User: The target is a TnsA endonuclease N-terminal domain-containing protein from Mycobacteriaceae.

Target sequence: MAAPRLRSLPRNVTDVTRVLACVDGSVQNLQVSPDVGSVQLERTTPIREFFSWPGKRNYEGLYWSSTNRRHVDFESLLEREYLLAADNAPDIVAIAAQPLALLWPRDTRGNRDHVPDFFVRLANGDGRLVDVRSPKGAEKHAEQSTLTRKVCDEIGWDYEVFTGLPPEIAHNLRWLAGYRHDRSAPTTEVAESIEHCFAAPVSLRLGFDAASSCTGQSIELTTAHVLHLLWRRKLSADMTRPLSLSSEVWT

Starting minibinder: MKVIADIYRPKKNDPYYIVAVETPDGDSLSFSVPIEELNEFMEQLKKILAGVIPSDDFDLEFRFRD

In silico complex, binder last:
């Protein structure tokens, strides 16, 4: 099956905003309406092709998502920071990069068509469209964000402009993300034993030792399992302070 | 721990190097670095990666590739 080949966005020759998305290998060009909310955007292919053109991109990368269980594209470190936050969020069940293009009406001079950075599906079935911008970028592009929000309101999506995480939370998530993969995941039985060791708050240092004794596993394997459970929010800690071996952790 | 940054020489008519990094947790990054900026980029890359890699305790090694 051939991927869609979008070299440049098609022109919107109509008087209404349109949504361009690639769903199941097929490009769809839809009028904005509440019915667009039924499109499974979490299952789309990124709407833009990336060209290997000289000299214009500083970053591109693949983030392996524990939510999707596959890689998600990003084009900046701030976008990767969003992916950390979204992948750790308990209410997000799917994440799609560059899910659609907004094609503004024919008569809108000066407005460039817009490709939002992400779409996320929430556990309750709601959708959220996300633009990632530095604080200065958010001010600079405020008009585009206003137009995008109006589209989201009409469709019934939430709309978020993400400008970064608090530094302590970003730091903690970077650490825990190293343990997000299934190879760090305990079995259900081992997870229950570990969680029992943290029924009352205990420092990570003491908790690692207790969980290693309780499960009979090496300290190295147990450490990976405990940190994975923190990533999955089966164990809790104060994320507003830097995590360390002295941090208290509880169920 | 050791993180490898592979530096790929510019292809014909390309005005940039490609610098590729695989993180220990399985993500990947690719940078297009103008030829005249490579030395400065190499000096700054560890700082850039500190915002991405789960651990601040890593050694960065560069390898030039075809």
């Amino acid at each position: 099956m051939a991927a869609p080949r979008l070299r440049s966005l098609p022109r919107n020759v109509t008087d209404v905003t349109r949504v361009l998305a690639c769903v199941d290998g097929s490009v769809q060009n839809l009028q904005v309406s509440p019915d667009v909310g039924s499109v499974q955007l979490e299952r789309t292919t990124p709407i833009r092709e990336f060209f290997s053109w000289p000299g214009k991109r500083n970053y591109e990368g693949l983030y392996w998502s524990s939510t999707n269980r596959r890689h998600v594209d990003f084009e900046s470190l701030l976008e990767r920071e969003y992916l950390l936050a979204a992948d750790n969020a308990p209410d997000i069940v799917a994440i799609a990069a560059q899910p659609l293009a907004l094609l503004w009406p024919r008569d809108t001079r000066g407005n460039r068509d817009h490709v939002p950075d992400f779409f996320v599906r929430l556990a309750n079935g709601d959708g959220r469209l996300v633009d990632v911008r530095s604080p200065k970028g958010a001010e600079k592009h405020a008009e585009q964000s206003t137009l995008t929000r109006k589209v989201c309101d009409e469709i019934g999506w939430d709309y978020e402009v993400f400008t970064g995480l608090p530094p302590e939370i970003a730091h903690n998530l970077r650490w825990l993300a190293g343990y997000r993969h299934d190879r760090s995941a305990p079995t259900t039985e081992v997870a229950e034993s570990i969680e029992h060791c943290f029924a009352a708050p205990v420092s990570l240092r003491l908790g690692f030792d207790a969980a290693s004794s309780c499960t009979g596993q090496s300290i190295e394997l147990t450490t990976a399992h405990v940190l994975h459970l923190l990533w999955r929010r089966k164990l809790s800690a104060d994320m507003t302070r830097p995590l360390s071996l002295s941090s208290e952790v509880w169920t | 721990m050791k993180v490898i940054a592979d530096i790929y020489r510019p292809k014909k008519n390309d005005p940039y190097y490609i610098v590729a990094v695989e993180t220990p947790d399985g993500d990947s990054l690719s940078f297009s670095v103008p030829i005249e900026e490579l030395n400065e980029f190499m000096e700054q890359l560890k700082k850039i990666l500190a915002g991405v890699i789960p651990s601040d305790d890593f050694d960065l090694e560069f390898r030039f590739r075809d």

Expert: Every structure here, and every gain, loss or lack of change, is computed rather than measured.

User: What happens with binder Asp25 to Asn?

Expert: It is expected to reduce affinity, so the starting design remains the incumbent. Asp25, in a loop, forms salt bridges with target Arg80 and Arg180 and hydrogen-bonds to the backbone of His181. With Asn, the binder cannot be placed reliably. The shapes are similar, so the missing negative charge is the likely cause.

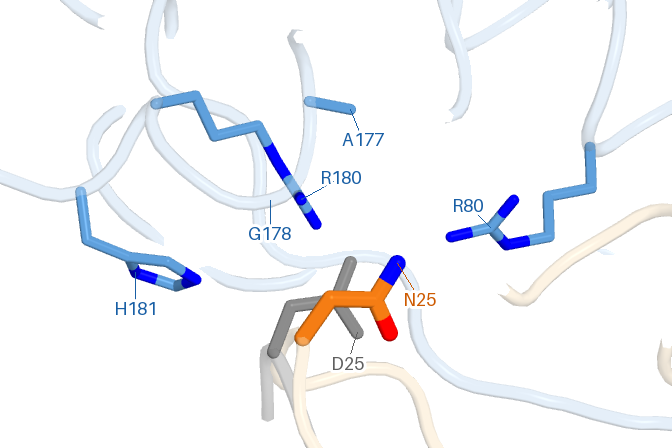
Asp25 to Asn, overlaid on the earlier pose near target Arg80, Arg180 and His181, with the old side chain gray, the new one orange and target residues blue. In every panel, a dashed line is a polar contact in that particular model; the text counts only contacts that most of the models share.

User: What about Phe31 to Met with Gln44 to Glu?

Expert: This pair is expected to enhance affinity greatly and becomes the incumbent. In the binder's third strand, Met31 lies against target Tyr59, as Phe did. Helix position 44 has no steady contact as either Gln or Glu, and binder Pro15 and Tyr16 lose touch with target Pro54. These contacts don't explain the gain, and neither swap can be credited alone.

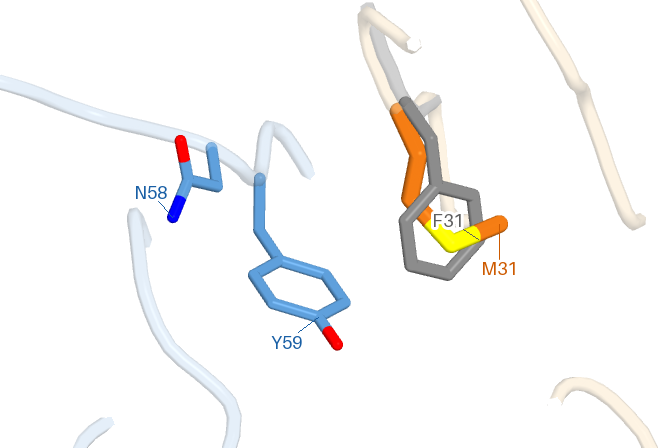
Phe31 to Met, beside target Asn58 and Tyr59.

User: How does Asp56 to Arg fare?

Expert: It is predicted to be very harmful. The loop residue Asp56 only grazes target His171, and Arg finds no lasting partner, although binder Val52 gains a backbone hydrogen bond to target Arg80. A positive charge may be unwelcome so near target Arg174.

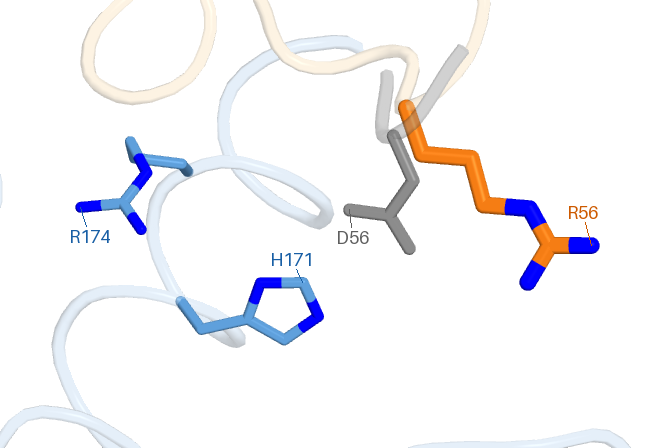
Asp56 to Arg, with target His171 and Arg174.

User: And Asp27 to Leu together with Ser30 to Lys?

Expert: A large drop in affinity is expected, with no dependable binding position. In the incumbent's third strand, Asp27 rests against target Tyr63, hydrogen-bonds to the backbone of Trp64 and forms salt bridges with Arg80 and Arg180. Ser30 pairs backbone to backbone with target Glu60. Leu cannot supply Asp's polar interactions, which makes it a suspect, though this design doesn't separate the swaps.

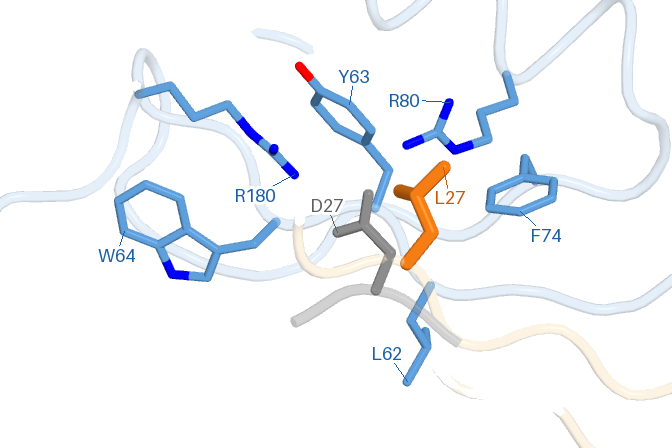
Asp27 to Leu, overlaid on the earlier pose among target Tyr63, Trp64, Arg80 and Arg180.

User: What do Ile53 to Val and Pro54 to Asp do?

Expert: Together they are predicted to be very harmful, and the binder's placement becomes uncertain. In the incumbent, these loop residues meet a target helix: Ile53 makes a backbone hydrogen bond with Arg174, and Pro54 sits against Gly178. Losing proline's rigidity or isoleucine's bulk might unsettle the loop.

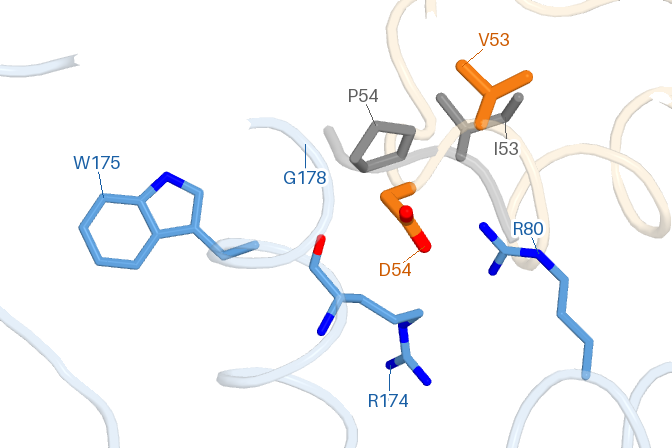
Ile53 to Val and Pro54 to Asp, near target Arg174, Trp175 and Gly178.

User: Suppose Asp27 to Met comes with Leu29 to Ser?

Expert: That is expected to reduce affinity sharply, and no trustworthy pose emerges. Met lacks the charge that ties Asp27 to the target arginines, while small, polar Ser cannot match Leu29's hydrophobic fit against target Tyr59 and Phe74. Either loss could be responsible.

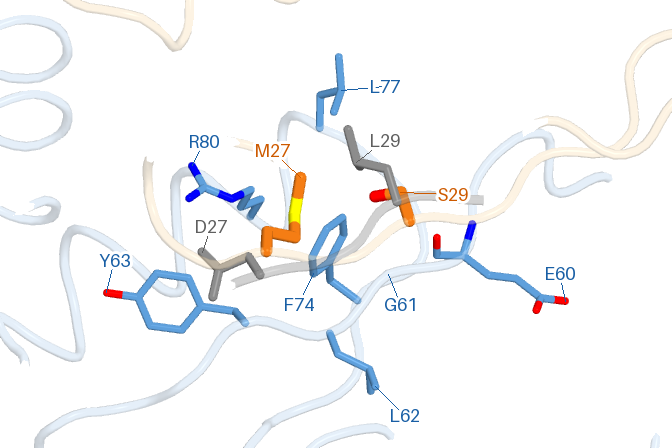
Asp27 to Met and Leu29 to Ser, overlaid on the earlier pose near target Tyr63, Phe74 and Arg80.

User: What is the effect of Ile48 to Leu?

Expert: The swap is predicted to be harmful. From the binder's helix, Ile48 touches target Tyr59. Leu keeps that contact and also reaches target Leu77, while binder Gly51 and Val52 gain backbone hydrogen bonds to target Arg80. The added contacts leave the decline unexplained.

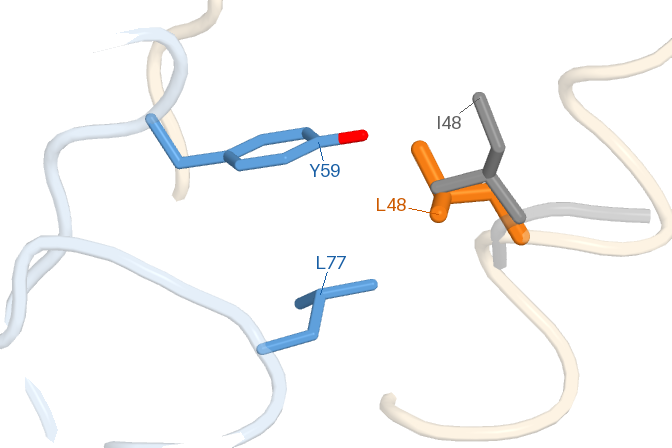
Ile48 to Leu, beside target Tyr59 and Leu77.

User: How about Asp25 to Tyr plus Ser28 to Met?

Expert: They are expected to reduce affinity substantially. Tyr25 leans on target Gly178 but gives up the salt bridge to Arg180 and the hydrogen bond to His181. Met28 keeps the backbone pairing with target Leu62 and adds side-chain contact there, and binder Pro54 gains contact with target Trp175. As with Asn25, the lost charge may matter, though Met28 could contribute.

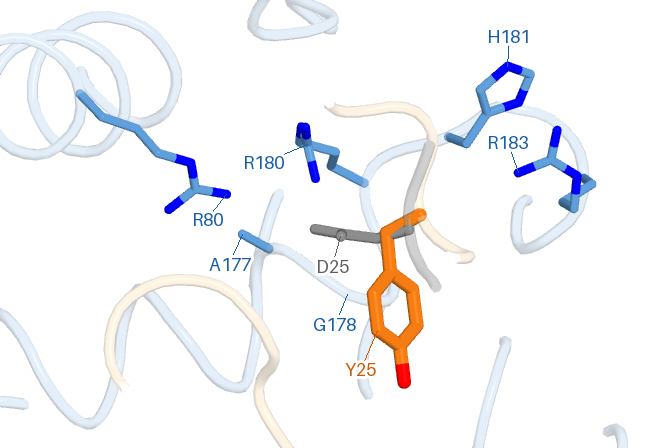
Asp25 to Tyr, near target Gly178, Arg180 and His181.

User: What does Pro24 to Leu give?

Expert: It is predicted to be very harmful, leaving the binding arrangement in doubt. Pro24 only brushes target Arg183, so direct contact explains little. Proline may instead shape the loop that presents binder Asp25 and leads into Asp27.

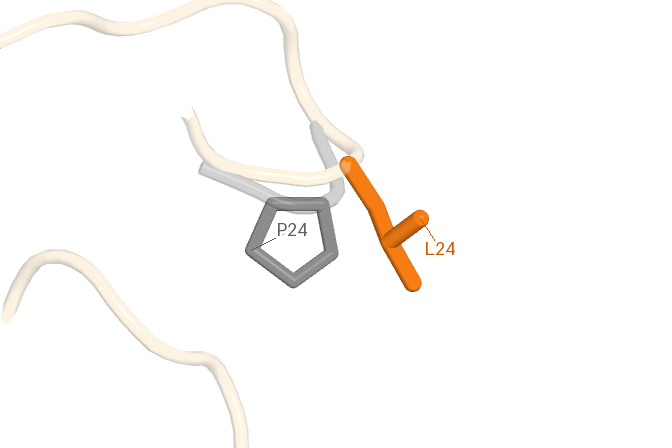
Pro24 to Leu, overlaid on the earlier pose, with no target residue close enough to be drawn.

User: And Ala50 to Val with Val52 to Ile?

Expert: Much weaker binding is expected. At the end of the binder's helix, Ala50 makes a backbone hydrogen bond with target Arg174, which Val50 loses. Ile52 contacts target Arg80 just as Val did. Extra bulk might shift the helix end, but the swaps' separate effects are unknown.

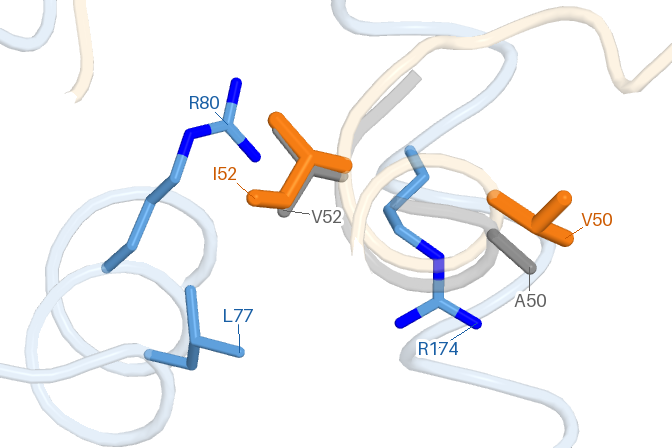
Ala50 to Val and Val52 to Ile, with target Leu77, Arg80 and Arg174.

User: What comes of Leu29 to Tyr?

Expert: This design is predicted to be very harmful to binding and has no convincing pose. Leu29 nestles against target Tyr59 and Phe74, where a larger ring with a hydroxyl may not fit. Since the design containing Ser29 also fares poorly, the site seems to suit a medium-sized hydrophobic side chain.

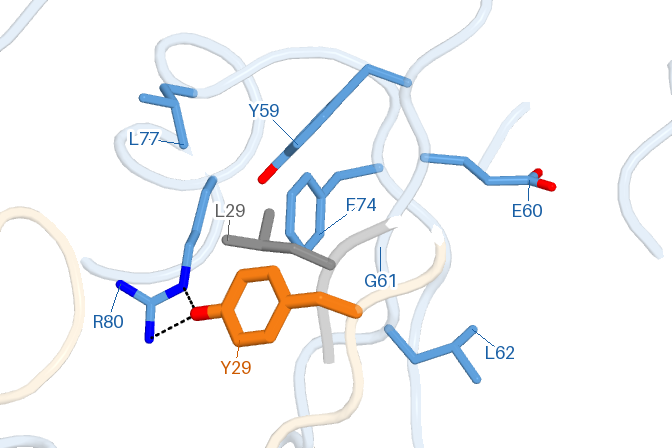
Leu29 to Tyr, among target Tyr59, Phe74 and Leu77.

User: How do Ser28 to Thr and Gly51 to Tyr turn out?

Expert: The pair is expected to reduce affinity. Thr28 retains the backbone pairing with target Leu62 and adds a side-chain hydrogen bond to that backbone. Gly51, in the binder's helix, scarcely meets target Arg80 and Arg174, whereas Tyr51 lies against Leu77. Binder Tyr51 and Val52 also gain backbone hydrogen bonds to target Arg80. None of this accounts for the loss.

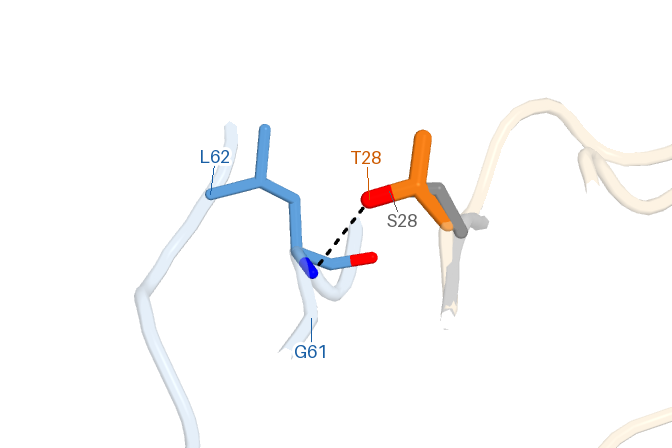
Ser28 to Thr, beside target Gly61 and Leu62.

User: What about Ser30 to Lys by itself?

Expert: It is expected to enhance affinity greatly, and this design becomes the incumbent. Lys30 keeps the backbone pairing with target Glu60. Elsewhere, binder Pro15 and Tyr16 gain contact with target Trp53, and Ser28 adds a hydrogen bond to the backbone of target Leu62. Lys may complement Glu60's negative charge, although no salt bridge appears between them. The result also points to Leu27 as the problem in the earlier design containing Lys30.

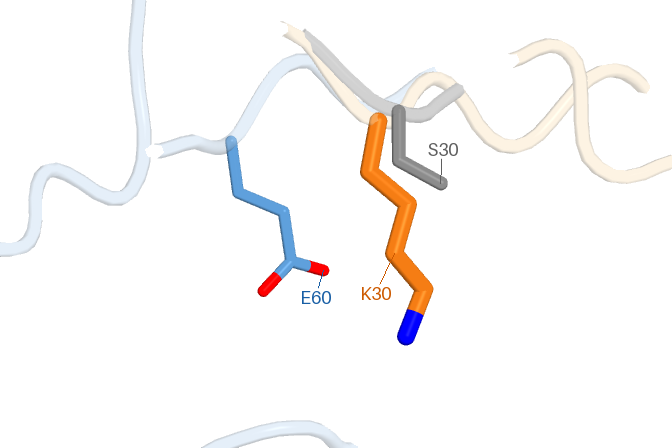
Ser30 to Lys, next to target Glu60.

User: What happens with Pro34 to Ala?

Expert: The prediction is that it is harmful. At the end of the third strand, Pro34 fits against target Trp53, Lys56 and Arg57, while Ala makes no steady contact. Binder Pro15, Tyr16 and Ser32 also lose their hold on target Trp53, suggesting that the proline ring helps organize this patch.

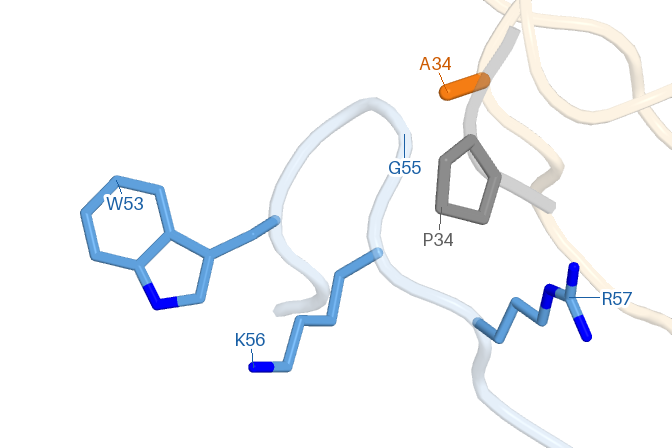
Pro34 to Ala, near target Trp53, Lys56 and Arg57.

User: And Glu37 to Arg?

Expert: It is expected to reduce affinity. Glu37, in the binder's helix, forms a salt bridge with target Arg57, whereas Arg37 has no stable partner and probably repels it. Binder Leu29 gains contact with target Leu77, and Lys30 now bridges to target Glu60. However, binder Pro15 and Tyr16 leave target Trp53, and Ser28 loses its extra hydrogen bond.

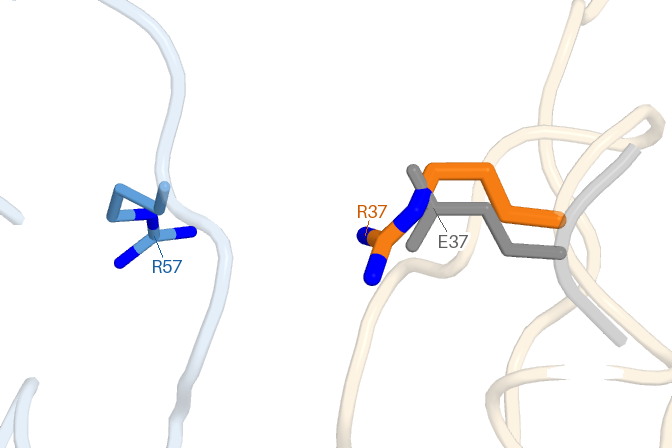
Glu37 to Arg, with target Arg57.

User: Which design is best overall?

Expert: The incumbent, carrying Ser30 to Lys, Phe31 to Met and Gln44 to Glu, is expected to bind far more strongly than the start, and its interface is modelled with confidence.

Its sequence is: MKVIADIYRPKKNDPYYIVAVETPDGDSLKMSVPIEELNEFMEELKKILAGVIPSDDFDLEFRFRD

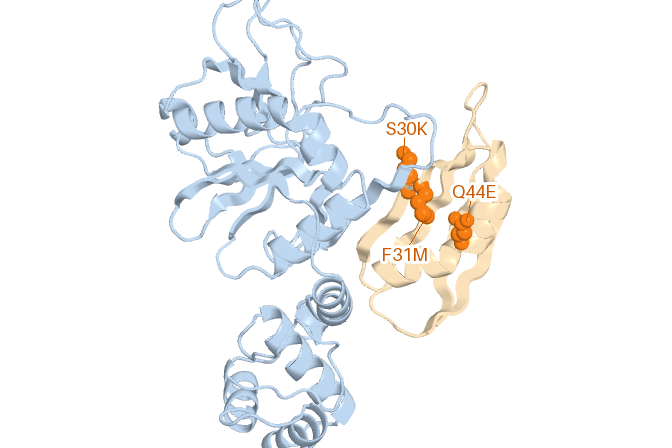
The whole final complex, with the target pale blue, the binder pale orange and side chains that differ from the start as orange spheres.

User: What does this target want from a binder?

Expert: The predictions favor a binder strand whose backbone pairs with target Asn58, Glu60 and Leu62, through binder Ser32, Lys30 and Ser28. Lys is preferred over Ser at position 30, beside the acidic Glu60.

They also favor acidic side chains facing the target's arginines. Binder Asp25 meets Arg180, Asp27 meets Arg80 and Arg180, and Asp56 meets Arg174. In the best design, binder Glu37, Glu40 and Glu44 all bridge to target Arg57, though Glu44's benefit is never isolated from Met31's.

Hydrophobic contact comes from binder Leu29 against target Phe74, from Met31, Phe41 and Ile48 against Tyr59, and from Pro15, Tyr16 and Pro34 against Trp53.

The predictions argue against removing or reversing the negative charge at binder positions 25, 27, 37 and 56, replacing Pro24 or Pro34, or putting Tyr at 29 or Leu at 48. Paired swaps also suggest caution from positions 50 to 54, where added bulk or an altered loop comes with lower expected affinity, even when new contacts form.